The starting design was a nanobody modelled against a helical surface of 4-carboxymuconolactone decarboxylase, with CDR3 making much of the contact.

Target sequence: MTDALYDRGLEIRRAVVGSAYVDKSLAEADDFTRPLQELITRYCWGDVWARPGLERRDRSLINLAMISALNRPHELKLHVRGALTNGVTRDEIREVLLQVAIYAGVPAALDSFRVAREVFAELDRNAAPATAG

Starting nanobody: QVQLQESGGGLVQPGGSLRLSCAASGDTRSIEEWGWYRQSPGKQRELVATISRDGDIVHVYSVKGRFTISRENAKNAWYLQMNSLKPEDTGVYYCHAEYKLFGESWGQGTQVTVSS

Modelled complex:
């Protein structure tokens, strides 16, 4: 059956955090994890992220701060890429993480800077082969 | 981005086999995930299988043991070997590529019909 909230949420989730991650998560879900995946897709993405009151880039900035403060490096890595996809700049990411250092603590911020730098390095790797010749 | 073209679809009897091919043109070096999706009539497009740049392979449960994704780096191509086909496998099959910043490319689709 079609669920409009779920369908909209899946669209937004794939656009922000990537189709490979999302589709694998849903394909690997079992009876234990499927309710959480449905809740995330329907309500995190289909409801909250879909609301017009904040732009997607602003929601990404907020998420970076919260995920950094909660010290969740795997989720932070995904959302750093998502933020860049939503038009957040690397300088803006630095500013968010500096805010985290003051209001949530330096250790969380240090780890979050490391994660962000890993993402930036991955993006900066030369997509073309070294000029062979 | 790249352009993707599927081939190998067709009509086949239950229990039969097909091999789908996806050929990529353009700059394929930014691709991080290679995949196959399918869309049955009246349903949403769904994942069938993926392979990552690191070699990790995922097949969805409904095709596990029957379908095999593979990739041929030298040809910028990937494949879906489909064995023991069932009528419920009928649909349009799309090859799919995802890039580092979650951009993606889709093929135009190839019809697979499994009927007696």
């Amino acid at each position: 059956m079609t669920d409009a909230l779920y369908d909209r949420g899946l669209e937004i989730r794939r656009a922000v955090v990537g189709s490979a991650y999302v589709d694998k998560s849903l394909a690997e879900a079992d009876d234990f994890t499927r309710p959480l995946q449905e809740l995330i897709t329907r309500y995190c993405w289909g409801d909250v992220w879909a609301r017009p009151g904040l732009e997607r880039r602003d929601r990404s900035l907020i998420n970076l701060a919260m995920i950094s403060a909660l010290n969740r490096p795997h989720e932070l890595k995904l959302h750093v890429r998502g933020a860049l996809t939503n038009g957040v700049t690397r300088d803006e990411i630095r500013e968010v993480l500096l805010q985290v250092a003051i209001y949530a603590g330096v250790p969380a911020a240090l780890d979050s800077f490391r994660v962000a730098r890993e993402v930036f390095a991955e993006l900066d790797r030369n997509a073309a082969p070294a000029t062979a010749g | 981005q790249v352009q993707l073209q599927e081939s190998g679809g067709g009509l086949v009897q239950p229990g039969g086999s097909l091999r789908l091919s996806c050929a990529a043109s353009g700059d394929t070096r930014s691709i991080e995930e290679w995949g196959w999706y399918r869309q049955s009539p009246g349903k949403q497009r769904e994942l069938v299988a993926t392979i990552s740049r690191d070699g990790d392979i995922v097949h969805v449960y409904s095709v596990k043991g029957r379908f095999t994704i593979s990739r041929e780096n030298a040809k910028n191509a990937w494949y879906l070997q489909m064995n023991s086909l069932k009528p419920e496998d009928t649909g349009v099959y799309y090859c799919h590529a995802e890039y580092k910043l979650f951009g993606e490319s889709w093929g135009q689709g190839t019809q697979v019909t499994v009927s007696s």

All structures and outcomes here were computed, so better and worse refer to predictions rather than measured affinities. Numbering runs sequentially along each chain, not by an antibody scheme.

In CDR3, Glu98 hydrogen-bonded to the backbone of target Ser19 and Ala20, and Glu104 paired with target Arg14. Between them, Lys100 and Leu101 lay against target Leu123, while Phe102 covered target Val16, Val17, Gly18 and Arg81. The nanobody's Glu33, Tyr37, Leu47 and Val58 met the helix carrying target Asp23 and Lys24. Each candidate was made from the best design so far, the template, and compared with it.

Think of Thr50Ser/Leu101Tyr/Glu104Asp as a predicted downgrade to binding. The candidate had no reliable pose, so only the old contacts offered clues. Leu101 had rested on target Leu84 and Leu123, where tyrosine may be too bulky, and aspartate might not reach target Arg14 as Glu104 had. Thr50 had only grazed the target. The starting design remained the template.

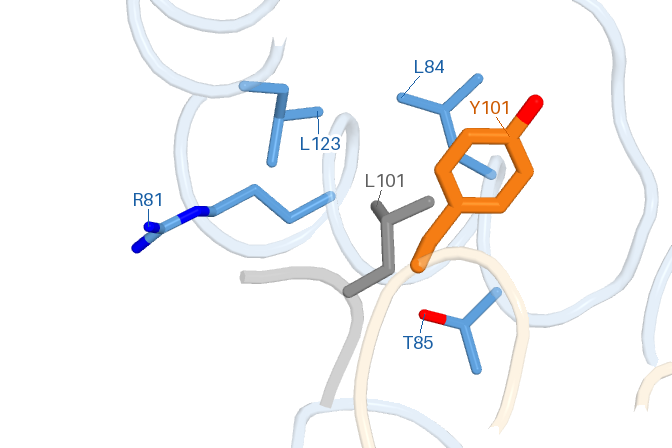
Leu101Tyr beside target Arg81, Leu84, Thr85 and Leu123, with the old side chain gray, the new one orange and target residues blue. In every panel, a dashed line is a polar contact in that particular model; only those that persist from model to model count as bonds in the text.

Phe102Trp on the target was a probable impairment in the model. Phenylalanine had fitted between target Val16 to Gly18 and Arg81, whereas the tryptophan candidate could not be placed with confidence. Since both are aromatic, the likely problem was the size or shape of the indole.

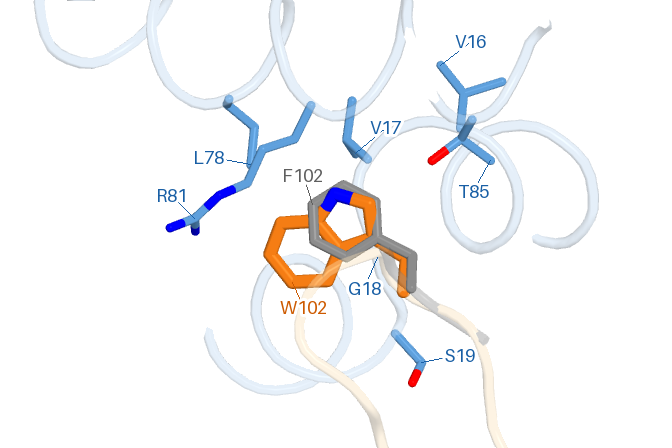
Phe102Trp laid onto the earlier pose, near target Val16, Val17, Gly18 and Arg81.

With Glu98Gln, the nanobody's predicted hold on the target loosened. Glu98 had accepted hydrogen bonds from target Ser19 and Ala20 at the start of a helix, where exposed backbone NH groups welcome a negative charge. Glutamine keeps the length but loses the charge, which may explain why no convincing pose emerged.

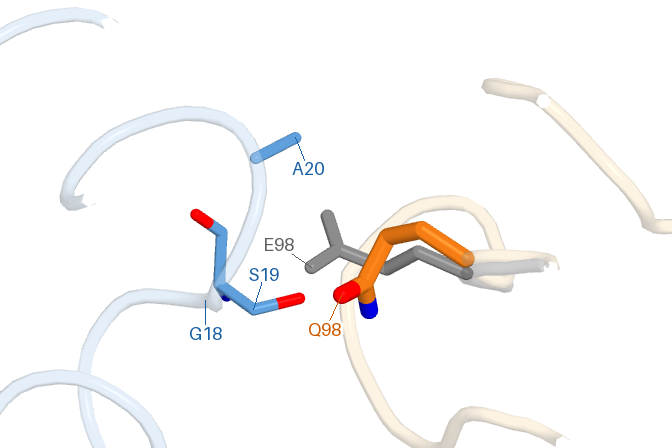
Glu98Gln laid onto the earlier pose, beside target Gly18, Ser19 and Ala20.

With the template as the baseline, Arg29Ile/Phe102Leu/Glu104Asp lowered predicted affinity. Arg29, in CDR1, had touched target Ala128, and the new placement was too uncertain to read. Losing the ring at 102 or shortening the acid facing target Arg14 could each have hurt, but their effects were not separable.

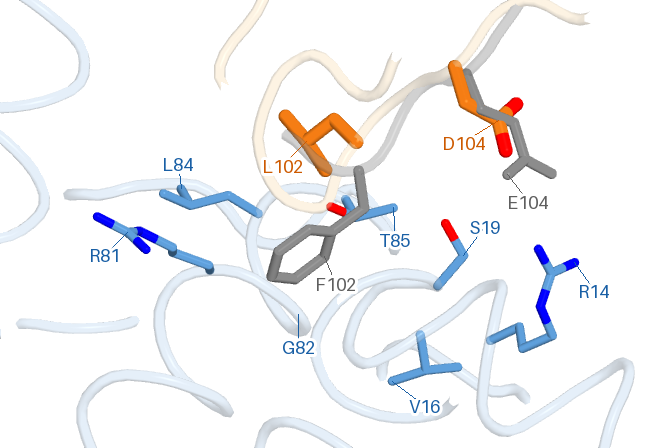
Phe102Leu and Glu104Asp laid onto the earlier pose, near target Arg14, Val16, Ser19 and Arg81.

Computed binding went up with Arg29Val/Val58Phe. In CDR2, valine had reached only target Lys24, while Phe58 extended along the helix to Ala27 and Glu28. Val29 gave up the contact with target Ala128 and merely brushed Asn126. The broader packing of the ring seemed the likelier source of the gain, though it was not tested alone. This candidate became the template.

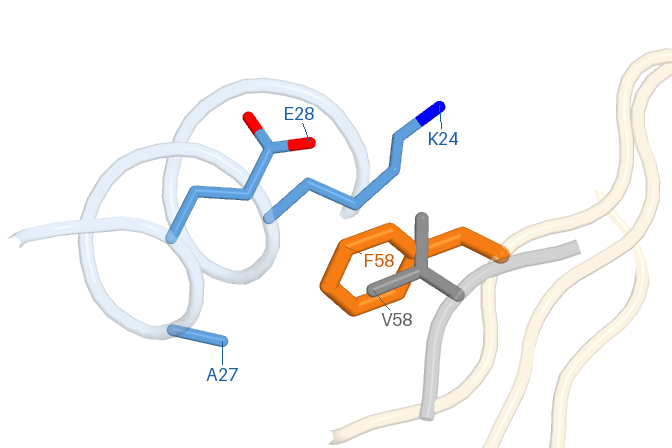
Val58Phe against target Lys24, Ala27 and Glu28.

Think of Thr50His/Glu98Asp/Lys100Leu as a large downgrade to predicted binding. No dependable pose was found. Aspartate kept the charge of Glu98 but may have fallen short of the backbone of target Ser19 and Ala20. The candidate also removed Lys100, which had lain on target Leu123, and enlarged residue 50 near target Lys24, so the cause stayed open.

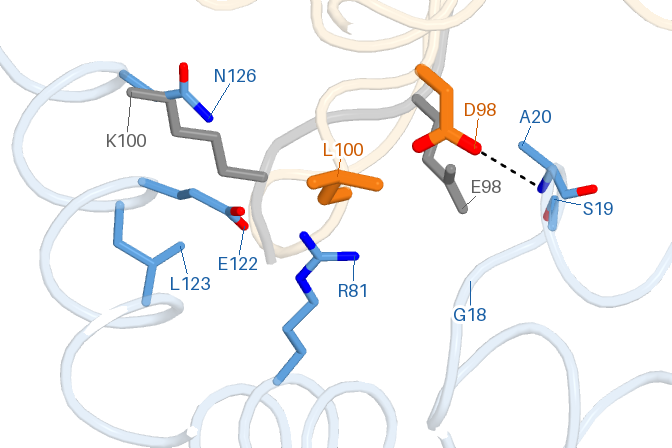
Glu98Asp and Lys100Leu with target Ser19, Ala20, Arg81 and Leu123.

For Val29Arg/Glu32Asp/Ser52Asp, the model's verdict was probable improvement. Glu32 had hardly touched target Arg81, but the shorter Asp32 formed a salt bridge with it and a hydrogen bond to target Asn126. Neither Arg29 nor Asp52 made a lasting contact. Nearby, the Phe102 backbone gained a hydrogen bond to target Thr85, and Lys100 slipped off target Leu123. The new polar contacts may have helped, and all three replacements entered the template.

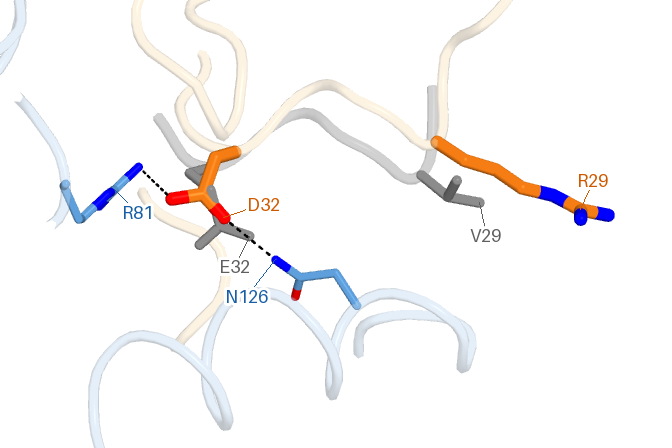
Glu32Asp and Val29Arg with target Arg81 and Asn126.

With Asp32Tyr/Thr50Trp/Tyr99Trp, the modelled hold loosened sharply. The acid paired with target Arg81 was gone, and two residues that had just skimmed target Lys24 and Arg81 became tryptophans. Crowding was a plausible explanation, but there was no trustworthy pose to confirm it.

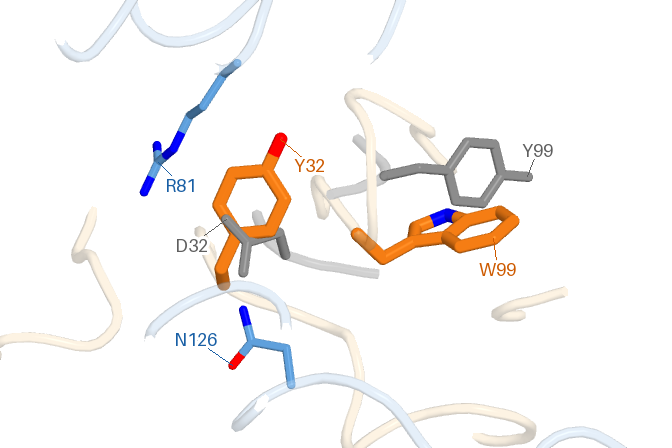
Asp32Tyr and Tyr99Trp near target Arg81 and Asn126.

Relative to the template, Arg53Leu/Glu98Tyr/Glu104Gln greatly lowered predicted affinity. It removed both CDR3 acids, one capping the helix at target Ser19 and the other paired with target Arg14, along with an arginine that had leaned on target Asn126. The model found no settled placement, consistent with this patch needing negative charge.

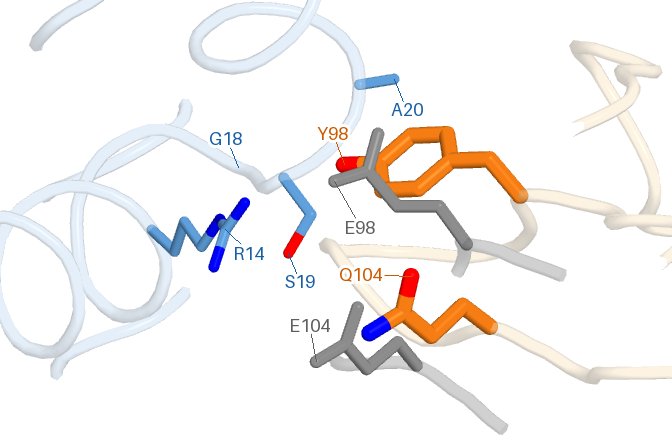
Glu98Tyr and Glu104Gln near target Arg14, Gly18, Ser19 and Ala20.

What happened to predicted binding with Lys100Ile was that it rose. In the template, this CDR3 lysine had offered only a backbone hydrogen bond to target Arg81. Isoleucine kept that bond and packed against target Leu123, while Arg29 regained target Ala128. A branched hydrocarbon probably suited the leucine better, and it took a positive charge away from the vicinity of the arginine. Ile100 was carried forward.

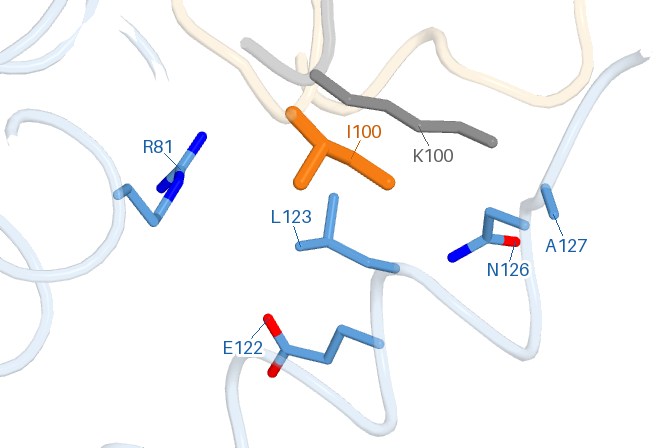
Lys100Ile among target Arg81, Glu122, Leu123 and Asn126.

Think of Leu101Asp as a downgrade in computed binding. Leucine had packed on target Leu84 and Leu123, whereas aspartate lost both and only grazed Thr85. Several contacts elsewhere also lapsed. A short, charged side chain was evidently a poor match for that nonpolar patch.

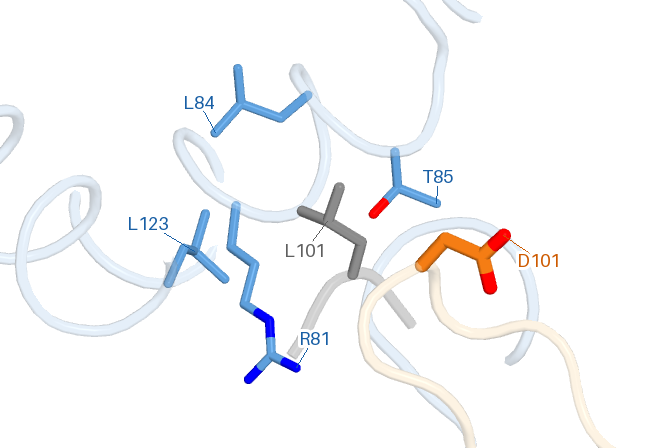
Leu101Asp near target Leu84, Thr85 and Leu123.

Phe58Tyr/Glu98Leu/Phe102Asn came out of the prediction as a probable severe impairment. Leu98 touched target Ala20 but could not replace the glutamate's hydrogen bonds. Asn102 bonded to target Thr85 and the Val16 backbone, yet lost the packing on Val17, Arg81 and Gly82. Tyr58 no longer reached target Ala27. The new hydrogen bonds apparently could not cover the combined losses.

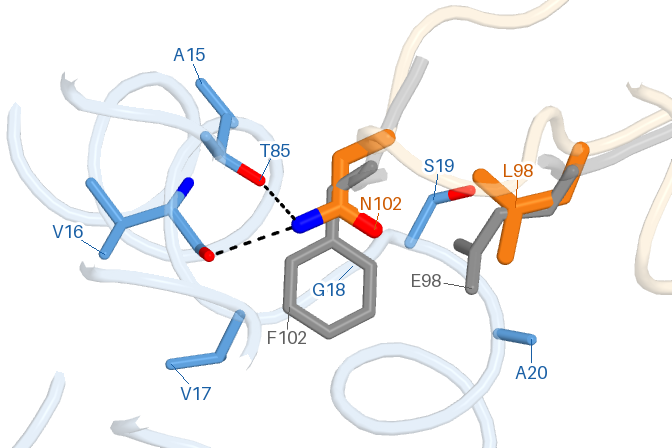
Phe102Asn and Glu98Leu with target Val16, Gly18, Ser19, Ala20 and Thr85.

With Asp32Glu, the predicted hold was essentially unchanged. The longer acid lost the salt bridge to target Arg81 and sat near the like charge of target Glu122, while the backbone bond to target Thr85 passed from Phe102 to Leu101. That salt bridge therefore seemed less important than it had looked. The template kept Asp32.

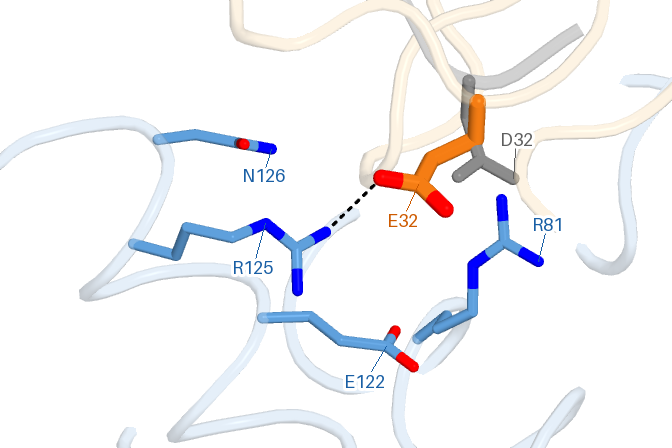
Asp32Glu near target Arg81, Glu122 and Asn126.

Against the template, Asp27Phe/Asp32Pro/Phe102Asn lowered computed affinity. The nanobody's residue 27 had no stable contact before or after, and Pro32 traded the salt bridge for packing on target Asn126. Asn102 again found hydrogen bonds, to target Ala15, Val16 and Thr85, but left Val17, Arg81 and Gly82. Ile100 also lost its backbone bond to target Arg81. The missing ring was the leading suspect.

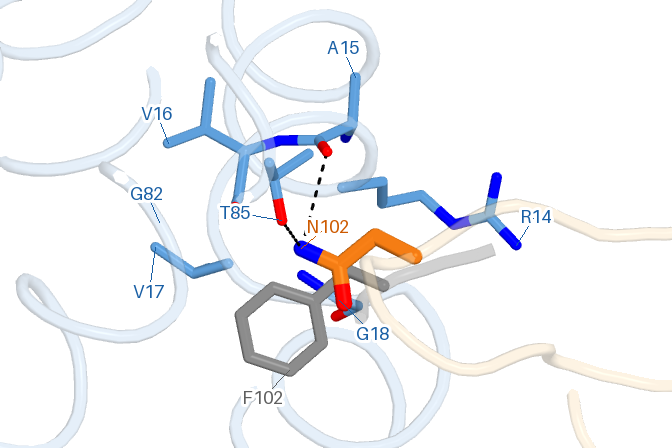
Phe102Asn beside target Ala15, Val16, Gly18 and Thr85.

Predicted binding went up with Ser30Gly/Asp32Ser/Gly103Lys. Ser30 had only brushed target Asn126, whereas Gly30 made a backbone-to-backbone hydrogen bond with it, perhaps because glycine let CDR1 bend closer. Ser32 surrendered the salt bridge, and Lys103 made no persistent contact. Leu101 gained packing on target Arg81 and took over the backbone bond to Thr85. Glu98 lost its bond to the side chain of target Ser19 but kept those to the backbone. No single replacement could be credited, and all three joined the template.

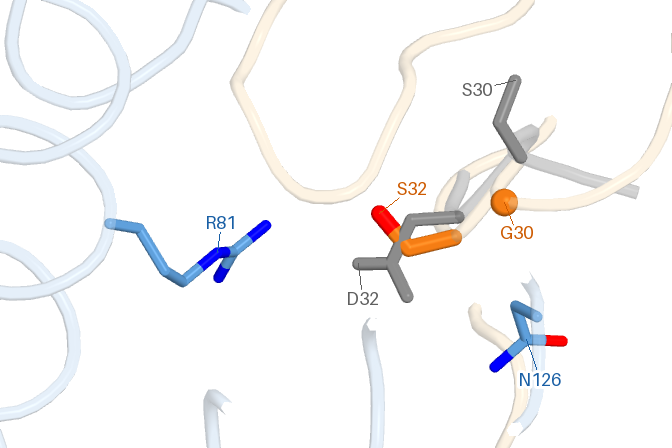
Asp32Ser and Ser30Gly near target Arg81 and Asn126.

Think of Gly30Pro/Glu33Tyr/Tyr99Phe as a major predicted downgrade. Proline, rigid and lacking a backbone NH, lost the bond to target Asn126. Tyr33 still packed on target Ala20 but could not keep the salt bridge to Lys24. Phe99 lost a faint contact with target Arg81, and Ile100 and Leu101 also let go of that arginine, suggesting a disturbance across both loops.

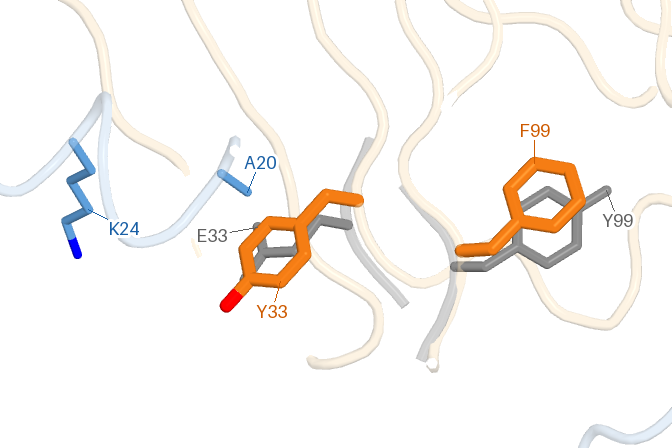
Glu33Tyr and Tyr99Phe with target Ala20 and Lys24.

Arg29Tyr/Phe102Glu on the target was, by prediction, a substantial impairment. Arg29 had by then lain along target Asn126 to Ala128 and bonded to the Ala127 backbone, whereas tyrosine only packed on Asn126 and Pro129. Glu102 lost target Val16, Arg81 and Gly82, and formed no salt bridge with the arginine. This site appeared to prefer a ring to a complementary charge, although both replacements may have contributed.

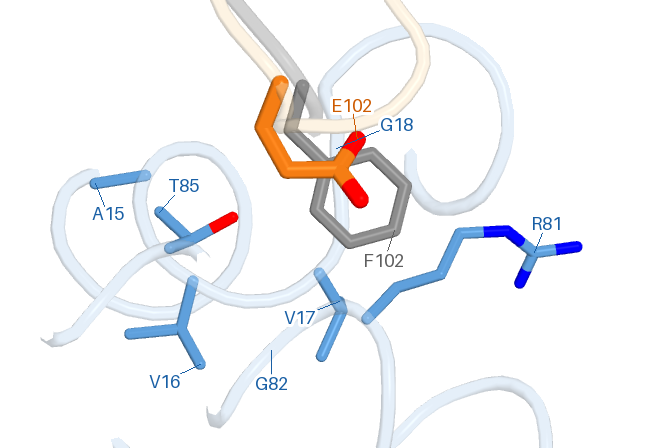
Phe102Glu among target Val16, Val17, Gly18, Arg81 and Thr85.

With Glu33Asp/Ile57Thr, the modelled hold stayed about the same. Asp33 kept its packing on target Ala20 but lost the salt bridge to Lys24, and residue 57 remained without a steady contact. Gly30 lost its bond to target Asn126, while His96 and Glu98 regained bonds to target Ser19, possibly in compensation. The template was retained.

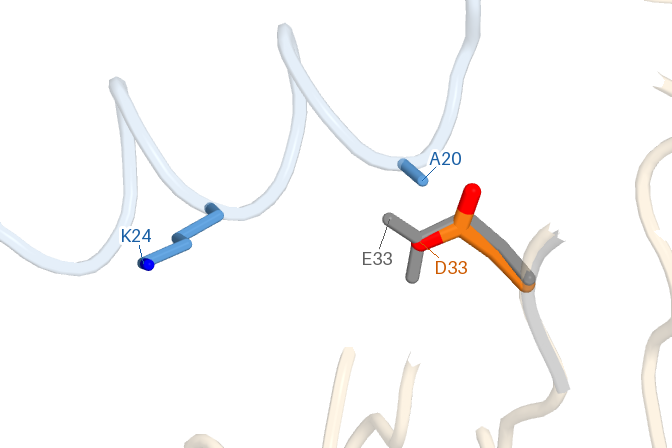
Glu33Asp beside target Ala20 and Lys24.

The best design overall was the one produced by Ser30Gly/Asp32Ser/Gly103Lys. Its net differences from the start were Ser30Gly/Glu32Ser/Ser52Asp/Val58Phe/Lys100Ile/Gly103Lys. It was predicted to bind far better than the starting design, with a confidently modelled interface.

Final nanobody: QVQLQESGGGLVQPGGSLRLSCAASGDTRGISEWGWYRQSPGKQRELVATIDRDGDIFHVYSVKGRFTISRENAKNAWYLQMNSLKPEDTGVYYCHAEYILFKESWGQGTQVTVSS

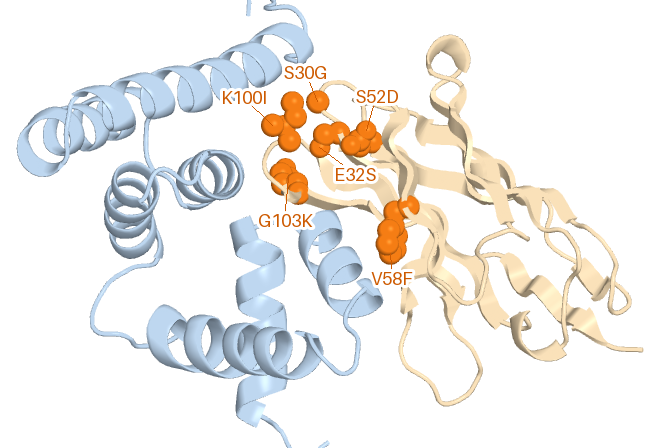
The whole final complex, with the target pale blue, the nanobody pale orange and side chains that differ from the start as orange spheres.

The predictions favored a CDR3 with a nonpolar middle flanked by acids. The clearest preferences, each backed by a single replacement, were glutamate at 98 to cap the helix at target Ser19 and Ala20, isoleucine at 100 against target Leu123, leucine at 101 on target Leu84 and Leu123, and phenylalanine at 102 between target Val17 and Arg81. Glu104, paired with target Arg14, also looked worth keeping, though it was never changed alone.

Around that core, the favored design placed Phe58 along target Lys24 to Glu28, Tyr37 and Leu47 on target Asp23, and Arg29 and a flexible Gly30 beside target Asn126. The salt bridges from nanobody positions 32 and 33 seemed dispensable. The predictions argued against neutralizing Glu98, putting an acid at 101, exchanging Phe102 for a larger ring or a polar side chain, and adding several bulky residues together at the margins.